Side-chain edits in a minibinder against a Salmonella DUF4222 protein

The target is a DUF4222 domain-containing protein from Salmonella enterica, and the sequence used here may be a single domain of it. Its binding site combines a helical face, where glutamates lie beside aliphatic side chains, with an adjoining patch of strand, loop and short helix that offers carboxylates and backbone hydrogen-bonding groups.

Target sequence: MFSLVQRGQLYADDNGWPVTVYDCSVCRVVCRREDGRLRSVPIREFSHRFERLEHQEYRQIKAEMEQEKHLKTLRALRGSEYEKQSRGFA

The binder has 65 residues and two helices.

Starting binder sequence: SLSALFNARRKAREHIYRTRRAIRRAIRAGGSGAARRIARLIPEYNYYVRVMRRANRLILRELLQ

In silico complex, binder last:
Amino acid sequence: MFSLVQRGQLYADDNGWPVTVYDCSVCRVVCRREDGRLRSVPIREFSHRFERLEHQEYRQIKAEMEQEKHLKTLRALRGSEYEKQSRGFA
Amino acid sequence: SLSALFNARRKAREHIYRTRRAIRRAIRAGGSGAARRIARLIPEYNYYVRVMRRANRLILRELLQ
């Protein structure tokens, strides 16, 4: 049986986002999202909709999230540089 | 657009995990229909893996510009 939920385990939520098991009880699982917010999920829903992740999978999703953040920062910097140089400079 | 590519990657991952759960569930349940159900799910899983890989390639192209 691989259904035992434990604190510290890595999962993907029902939208594919990485979460960590923060706490669990007989009826609910409390997950920590990457933004630090907690989400309480009934144990049956958790078992049915959440997917256990390998450490490599978790790291890959985290790397993708960092990539998105980096690209958004780059776009913001390029847009600012454009305006500062009167938009005429390529 | 870049936002569309991020969304496509996320959606593909959602489908990959959904089909992976369904395959695992079919294996655990077994029975006379399990092989057929798994055989239908594997191409779906592989399709979304390809979608995610394509999205990743296009995102990297945007990053390198």

All structures and effects on binding described here are a computational model's estimates, plausible perhaps, but never measured.

In the starting complex, the binder's first helix supplies most of the interface. Its Leu2 and Phe6 lie against target Leu71, as does Leu63 from the second helix. Binder Arg9 and Arg13 pair with target Glu64, and binder Tyr17 reaches across target Ala12, Gly16, Glu51, Leu53 and Ile61. Further along, binder Arg20, Arg21 and Arg24 gather around target Glu51. Each trial edits the best binder so far, called the reference, and is judged against it.

1. Y17L with L63V is predicted to stabilize the complex greatly. In the middle of the first helix, Leu17 keeps only target Glu51 from the tyrosine's broad set of neighbors, while Val63 still meets target Leu71. Binder Arg18 gains a salt bridge and a backbone hydrogen bond to target Asp14, and binder Arg9 loses its salt bridge to target Glu64. Smaller side chains may let the helix settle better against the Asp14 loop, but neither edit can be credited alone. This variant becomes the reference.

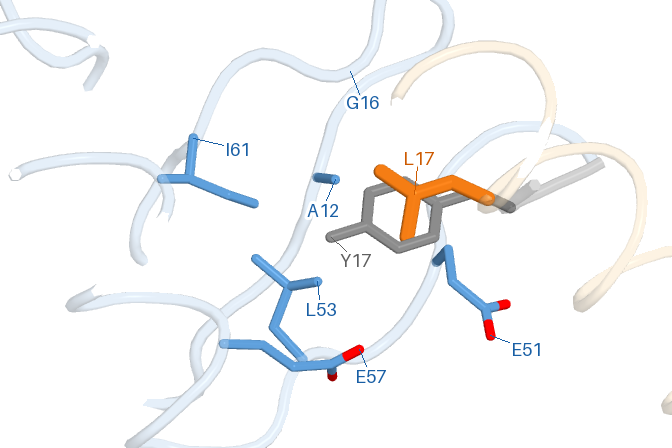
Y17L among target Ala12, Gly16, Glu51, Leu53 and Ile61, with the old side chain gray, the new one orange and target residues blue. Each close-up shows one of several predicted models, with close polar atoms joined by dashes; only those that persist from model to model count as bonds in the text.

2. S3E, N7T and A35P together are predicted to be harmless, with no real gain. Binder position 3 only grazes target Arg75 as either serine or glutamate, so the added charge finds no firm partner. Positions 7 and 35, in the first and second helices, make no lasting contact with the target before or after. The reference is unchanged.

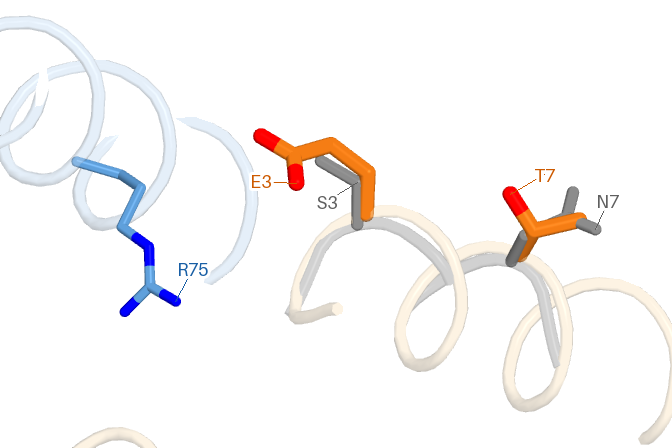
S3E and N7T, shown with target Arg75.

3. The pair R13A and R20K is predicted to be very harmful. In the reference, binder Arg13 lies against target Ile61 and pairs with Glu64, while binder Arg20 bridges target Glu51 and Glu57 and hydrogen-bonds to the Arg52 backbone. Alanine lacks both reach and charge, and lysine cannot spread hydrogen bonds as widely as arginine's guanidinium group. Either loss could matter, but the variant cannot be placed reliably on the target and is discarded.

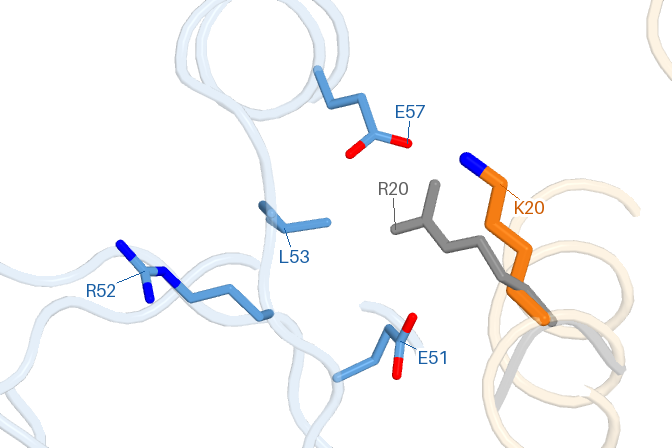
R20K laid onto the reference pose, near target Glu51, Arg52, Leu53 and Glu57.

4. Combining F6Y and R10E is predicted to destabilize the complex severely. Binder Phe6 rests on target Glu68, Leu71 and Lys72, and binder Arg10 lies on target Trp17 while pairing with Glu68. The edits bring a hydroxyl to a packing surface and a negative charge near a carboxylate. Both are plausible liabilities, although no dependable binding geometry emerges to tell them apart. Neither edit is kept.

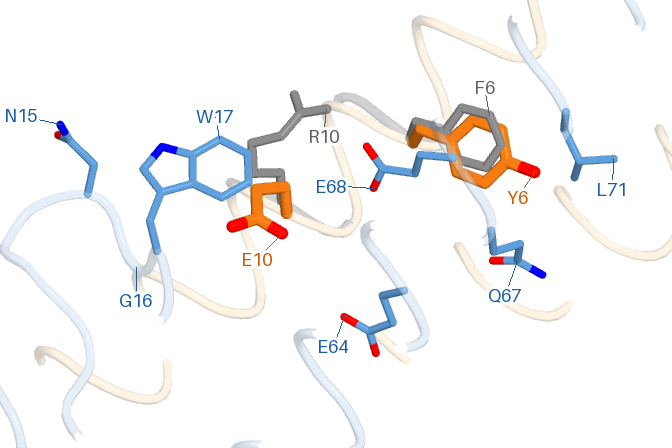
F6Y and R10E overlaid on the reference pose, with target Trp17, Glu64, Glu68 and Leu71.

5. S3K with F6Y is predicted to be strongly harmful. The binder's placement again becomes uncertain, this time with its Arg10 intact. The recurrence of Tyr6 suggests that a larger, more polar ring fits poorly against target Glu68, Leu71 and Lys72. However, binder Lys3 could also be repelled by target Arg75, which the serine only brushes. The reference stands.

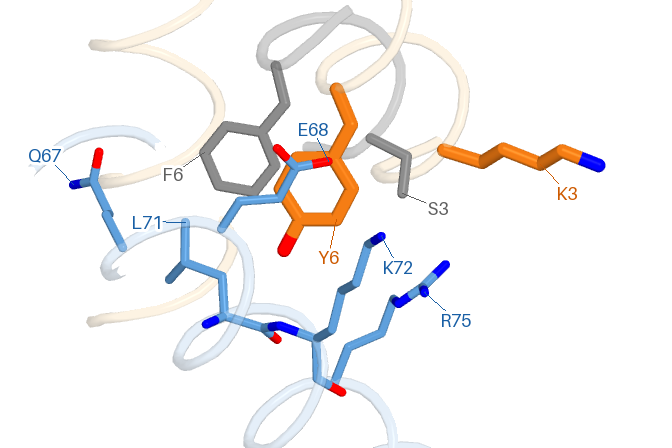
F6Y and S3K beside target Glu68, Leu71, Lys72 and Arg75.

6. L17Y, N56S and V63L are predicted to destabilize the complex greatly. They restore the starting residues at 17 and 63 and alter a second-helix position with no regular target partner. The binder shifts: Tyr17 lies on target Ala12, Asn15 and Gly16 instead of Glu51, and Leu63 leaves target Leu71 for Leu74, Arg75 and Arg78. Binder Arg13 trades target Ile61 for Trp17, and binder Arg9 loses its packing on target Glu64 and its salt bridge to Glu68. As in trial 1, smaller residues seem to seat the binder better, though N56S may contribute. The variant is dropped.

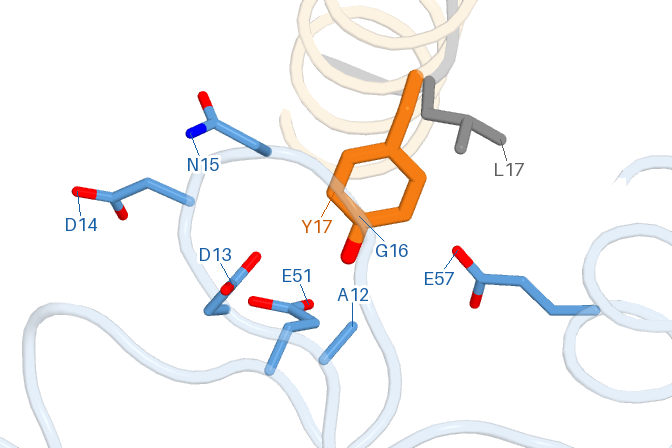
L17Y near target Ala12, Asn15, Gly16 and Glu51, with the old binder laid onto the new pose.

7. R21Y together with R25H is predicted to be very harmful. Binder Arg21 pairs with target Asp14, lies against His48 and Arg49, and hydrogen-bonds to their backbone. One turn along the helix, binder Arg25 also reaches the backbone of target His48. Tyrosine and histidine probably cannot reproduce these long, positively charged hydrogen-bond donors. The variant has no trustworthy pose, and both arginines stay.

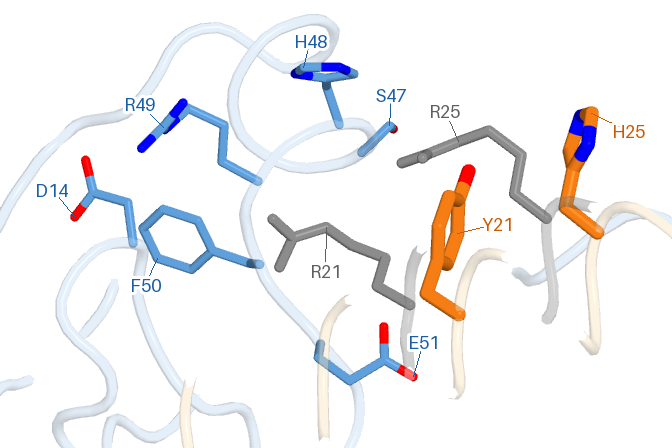
R21Y and R25H facing target Asp14, His48 and Arg49.

8. N7R with R20K is predicted to be harmful. Binder position 7 still has no steady partner. Lys20 retains the links to target Glu57 and the Arg52 backbone but gives up Glu51, suggesting that it takes a guanidinium group to span them all. Binder Arg21 takes up target Glu51 and binder Leu17 gains target Ala12, but the salt bridges from binder Arg9 to target Glu68 and from binder Arg18 to target Asp14 disappear. The reference is retained.

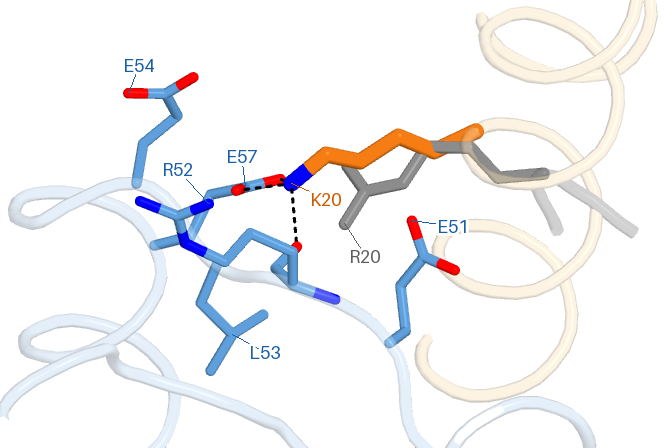
R20K with target Glu51, Arg52 and Glu57.

9. S3D, N7D and I42A are predicted to be harmless, leaving the complex about as stable as before. Binder Asp3 turns a glancing contact with target Arg75 into a salt bridge, while binder Arg9 loses its bridge to target Glu68. Binder positions 7 and 42 remain without stable target contacts. The gain and loss may offset each other, or an ion pair at the rim may simply be worth little. The edits are not carried forward.

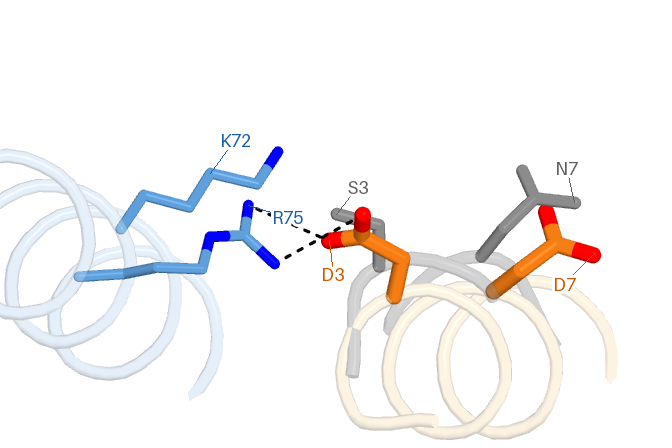
S3D and N7D, shown with target Lys72 and Arg75.

10. The combination of S1Y, R18M and R21V is predicted to destabilize the complex severely. Binder Ser1, at the chain's tip, has no regular partner, but both arginines pair with target Asp14 and hydrogen-bond to the target backbone. Methionine and valine side chains can do neither, which may explain why the binder finds no well-defined position. The reference is unchanged.

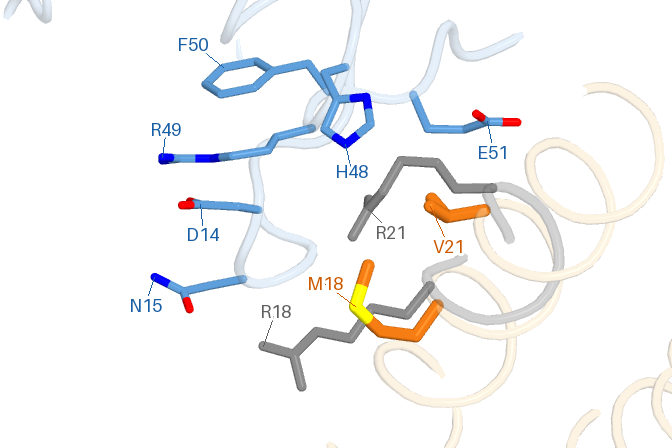
R21V and R18M near target Asp14, Asn15, His48 and Arg49.

11. S3E, F6H and I59S are predicted to be highly harmful. No reliable pose remains to show new contacts. Since S3E is tolerated in trial 2, suspicion falls on the other edits. Histidine offers target Glu68, Leu71 and Lys72 a more polar surface than phenylalanine does. Binder Ile59 only skims target Gln67, but serine there might weaken the second helix. None of the edits is kept.

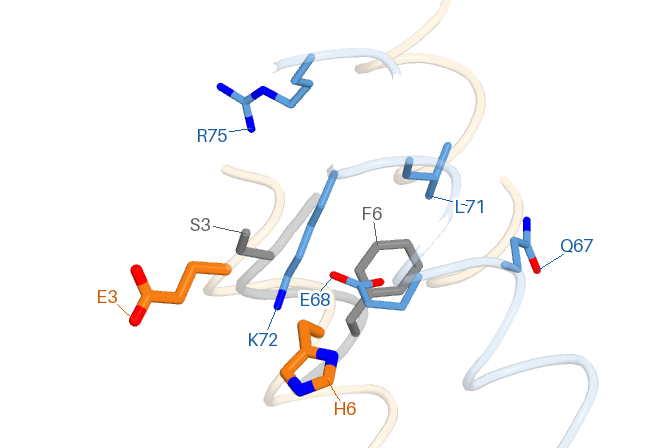
F6H and S3E alongside target Glu68, Leu71, Lys72 and Arg75.

12. R13K with R25N is predicted to destabilize the complex greatly. Lysine preserves the charge at binder position 13 but may not match arginine's fit against target Ile61 and Glu64. Asparagine at 25 is probably too short to reach the backbone of target His48. With the variant's placement uncertain, these explanations cannot be separated, and the reference stands.

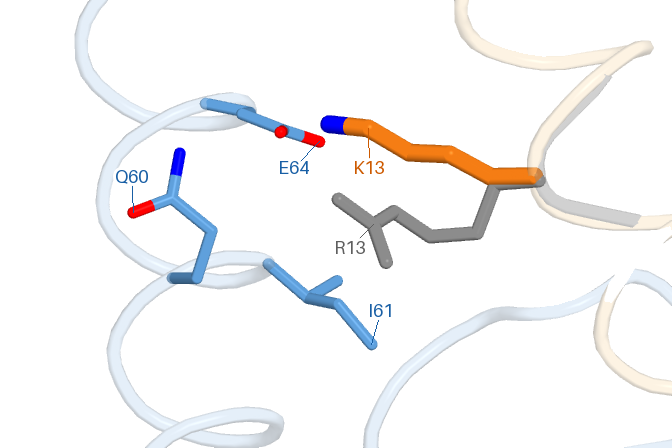
R13K laid onto the reference pose, beside target Gln60, Ile61 and Glu64.

13. S3E, F6L and A35P together are predicted to be helpful. Binder Leu6 covers the same target residues as phenylalanine: Glu68, Leu71 and Lys72. Binder Glu3 only brushes target Lys72 and Arg75, and Pro35 has no steady target contact. Elsewhere, binder Leu17 gains target Gly16, while binder Arg9 loses its salt bridge to target Glu68. S3E and A35P bring no gain alongside N7T in trial 2, which hints that a flexible aliphatic residue suits position 6, although F6L is not tested alone. The variant, with all three edits, becomes the reference.

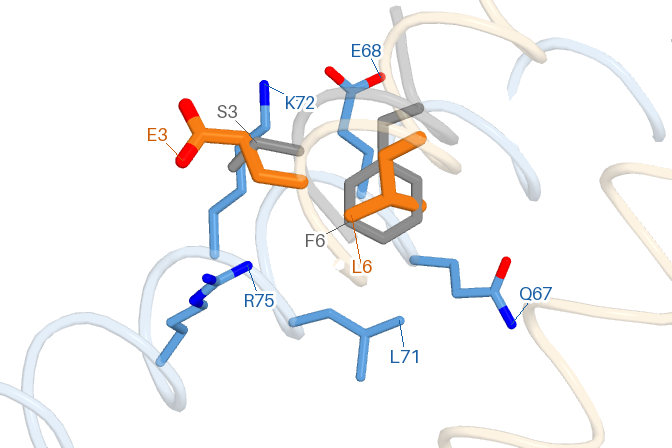
F6L and S3E alongside target Glu68, Leu71, Lys72 and Arg75.

14. R13L, H15G and R20Q are predicted to be very harmful. The edits at 13 and 20 remove the positive charges that face target Glu64, Glu51 and Glu57. Binder His15 has no persistent target contact, but glycine could loosen the helix that carries the interface. The variant cannot be positioned with confidence and is set aside.

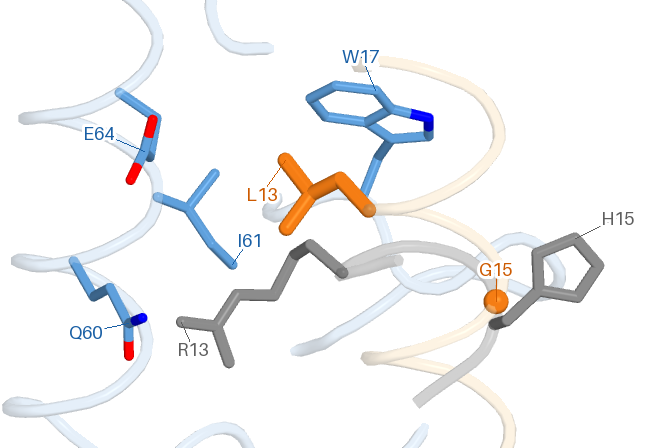
R13L and H15G with target Trp17, Gln60, Ile61 and Glu64.

15. Making R18E, R20W and R21A at once is predicted to destabilize the complex severely. In the reference, these binder arginines hydrogen-bond to the target backbone: Arg18 at Asp14, Arg20 at Arg52, and Arg21 at Ser47 and His48. The edits put an acid near target Asp14, a bulky neutral ring by target Glu51 and Glu57, and a mere methyl at position 21. The polar network is presumably lost, as no credible pose emerges. The reference is retained.

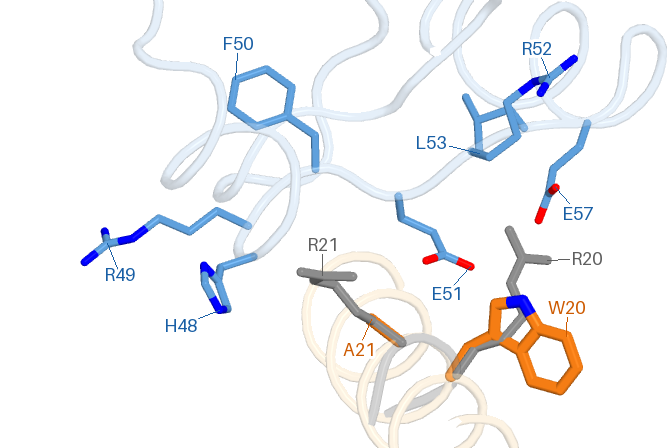
R20W and R21A overlaid on the reference pose, near target His48, Arg49, Glu51, Arg52 and Glu57.

16. R13L with A22G is predicted to be harmful. Binder Leu13 touches target Trp17 and Glu64, but it cannot form arginine's salt bridge and no longer meets Ile61. The pose shifts, moving binder Leu2 from target Leu71 to Arg75 and taking binder Leu6 off target Glu68. Binder Arg9 exchanges packing on target Glu64 for a salt bridge, and binder Glu14 hydrogen-bonds to target Trp17, apparently without making up the loss. Position 22 has no steady target contact, though glycine may soften the helix. The edits are dropped.

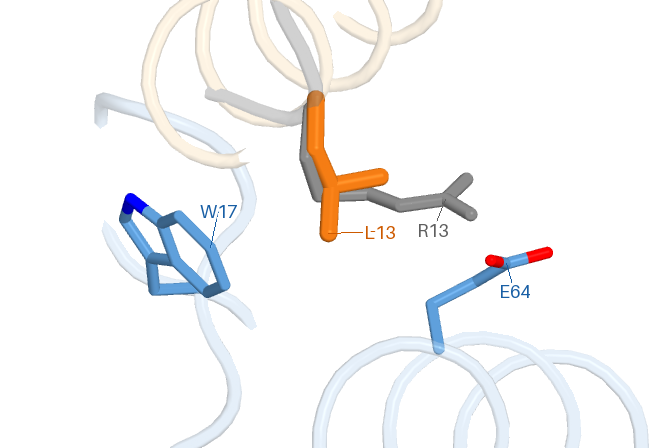
R13L beside target Trp17 and Glu64, with the old binder laid onto the new pose.

17. R13L paired with R20Q is predicted to destabilize the complex greatly. As in trial 14, the binder has no reliable placement, so H15G is not needed for that outcome. The penalty exceeds that of trial 16, suggesting that neutral glutamine at binder position 20 is a poor partner for target Glu51 and Glu57, at least once the Arg13 salt bridge is gone. The reference is unchanged.

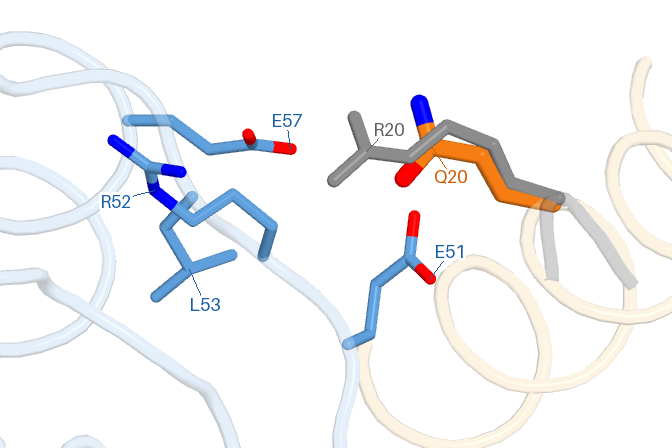
R20Q laid onto the reference pose, near target Glu51, Arg52, Leu53 and Glu57.

18. S1E with R21I is predicted to be harmful. Binder Glu1 gains a salt bridge to target Arg75. Binder Ile21 rests on target Glu51, giving up arginine's packing on His48 and Arg49 and its hydrogen bonds to the Ser47 and His48 backbone. Binder Leu17, Arg18 and Arg24 find new contacts with target Ala12, Asn15 and Phe50, respectively, while packing is lost between binder Leu6 and target Lys72 and between binder Arg24 and target Glu51. These scattered gains seem not to replace what Arg21 provides, and the variant is set aside.

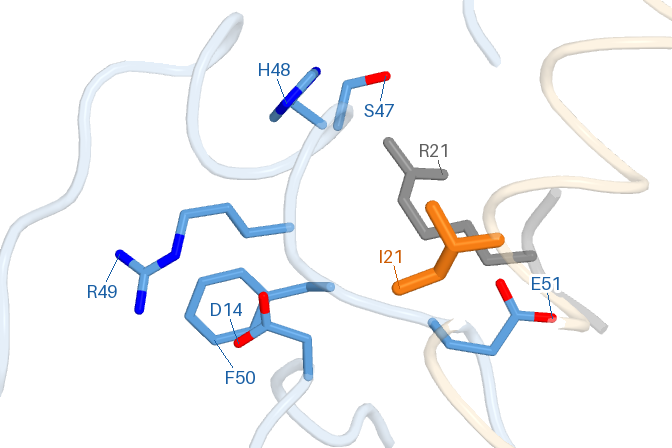
R21I with target Ser47, His48, Arg49 and Glu51.

The best design overall is the one from trial 13. It carries S3E, F6L, Y17L, A35P and L63V, has a confidently modelled interface, and is predicted to form a far more stable complex than the starting binder.

Final binder sequence: SLEALLNARRKAREHILRTRRAIRRAIRAGGSGAPRRIARLIPEYNYYVRVMRRANRLILREVLQ

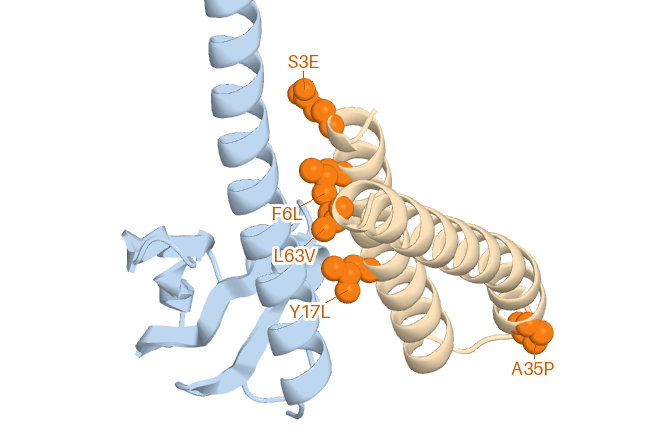
The whole final complex, with the target pale blue, the binder pale orange and the side chains that differ from the start as orange spheres.

Against this target, the predictions favor a helix that presents arginines to carboxylates and exposed backbone. Binder Arg13 serves target Ile61 and Glu64, binder Arg20 spans target Glu51, Glu57 and the Arg52 backbone, and binder Arg21 holds the target segment from Ser47 to Arg49. Binder Arg18 and Arg24 extend this network to target Asp14 and Glu51, and binder Arg9 meets target Glu64 and Gln67, although positions 9 and 24 are untested. Every variant that replaces Arg13, Arg20 or Arg21 is predicted to bind less well, even with lysine at 13 or 20, though each also carries other edits.

For packing, the predictions favor modest aliphatic side chains: binder Leu2, Leu6 and Val63 around target Leu71, and binder Leu17 against target Gly16. They disfavor designs that put a polar ring at position 6, restore bulk at 17 and 63 together, or strip the central arginines. Binder positions 3, 7, 35 and 42 tolerate some change, but variants that add a salt bridge to target Arg75 at the rim show no net predicted gain.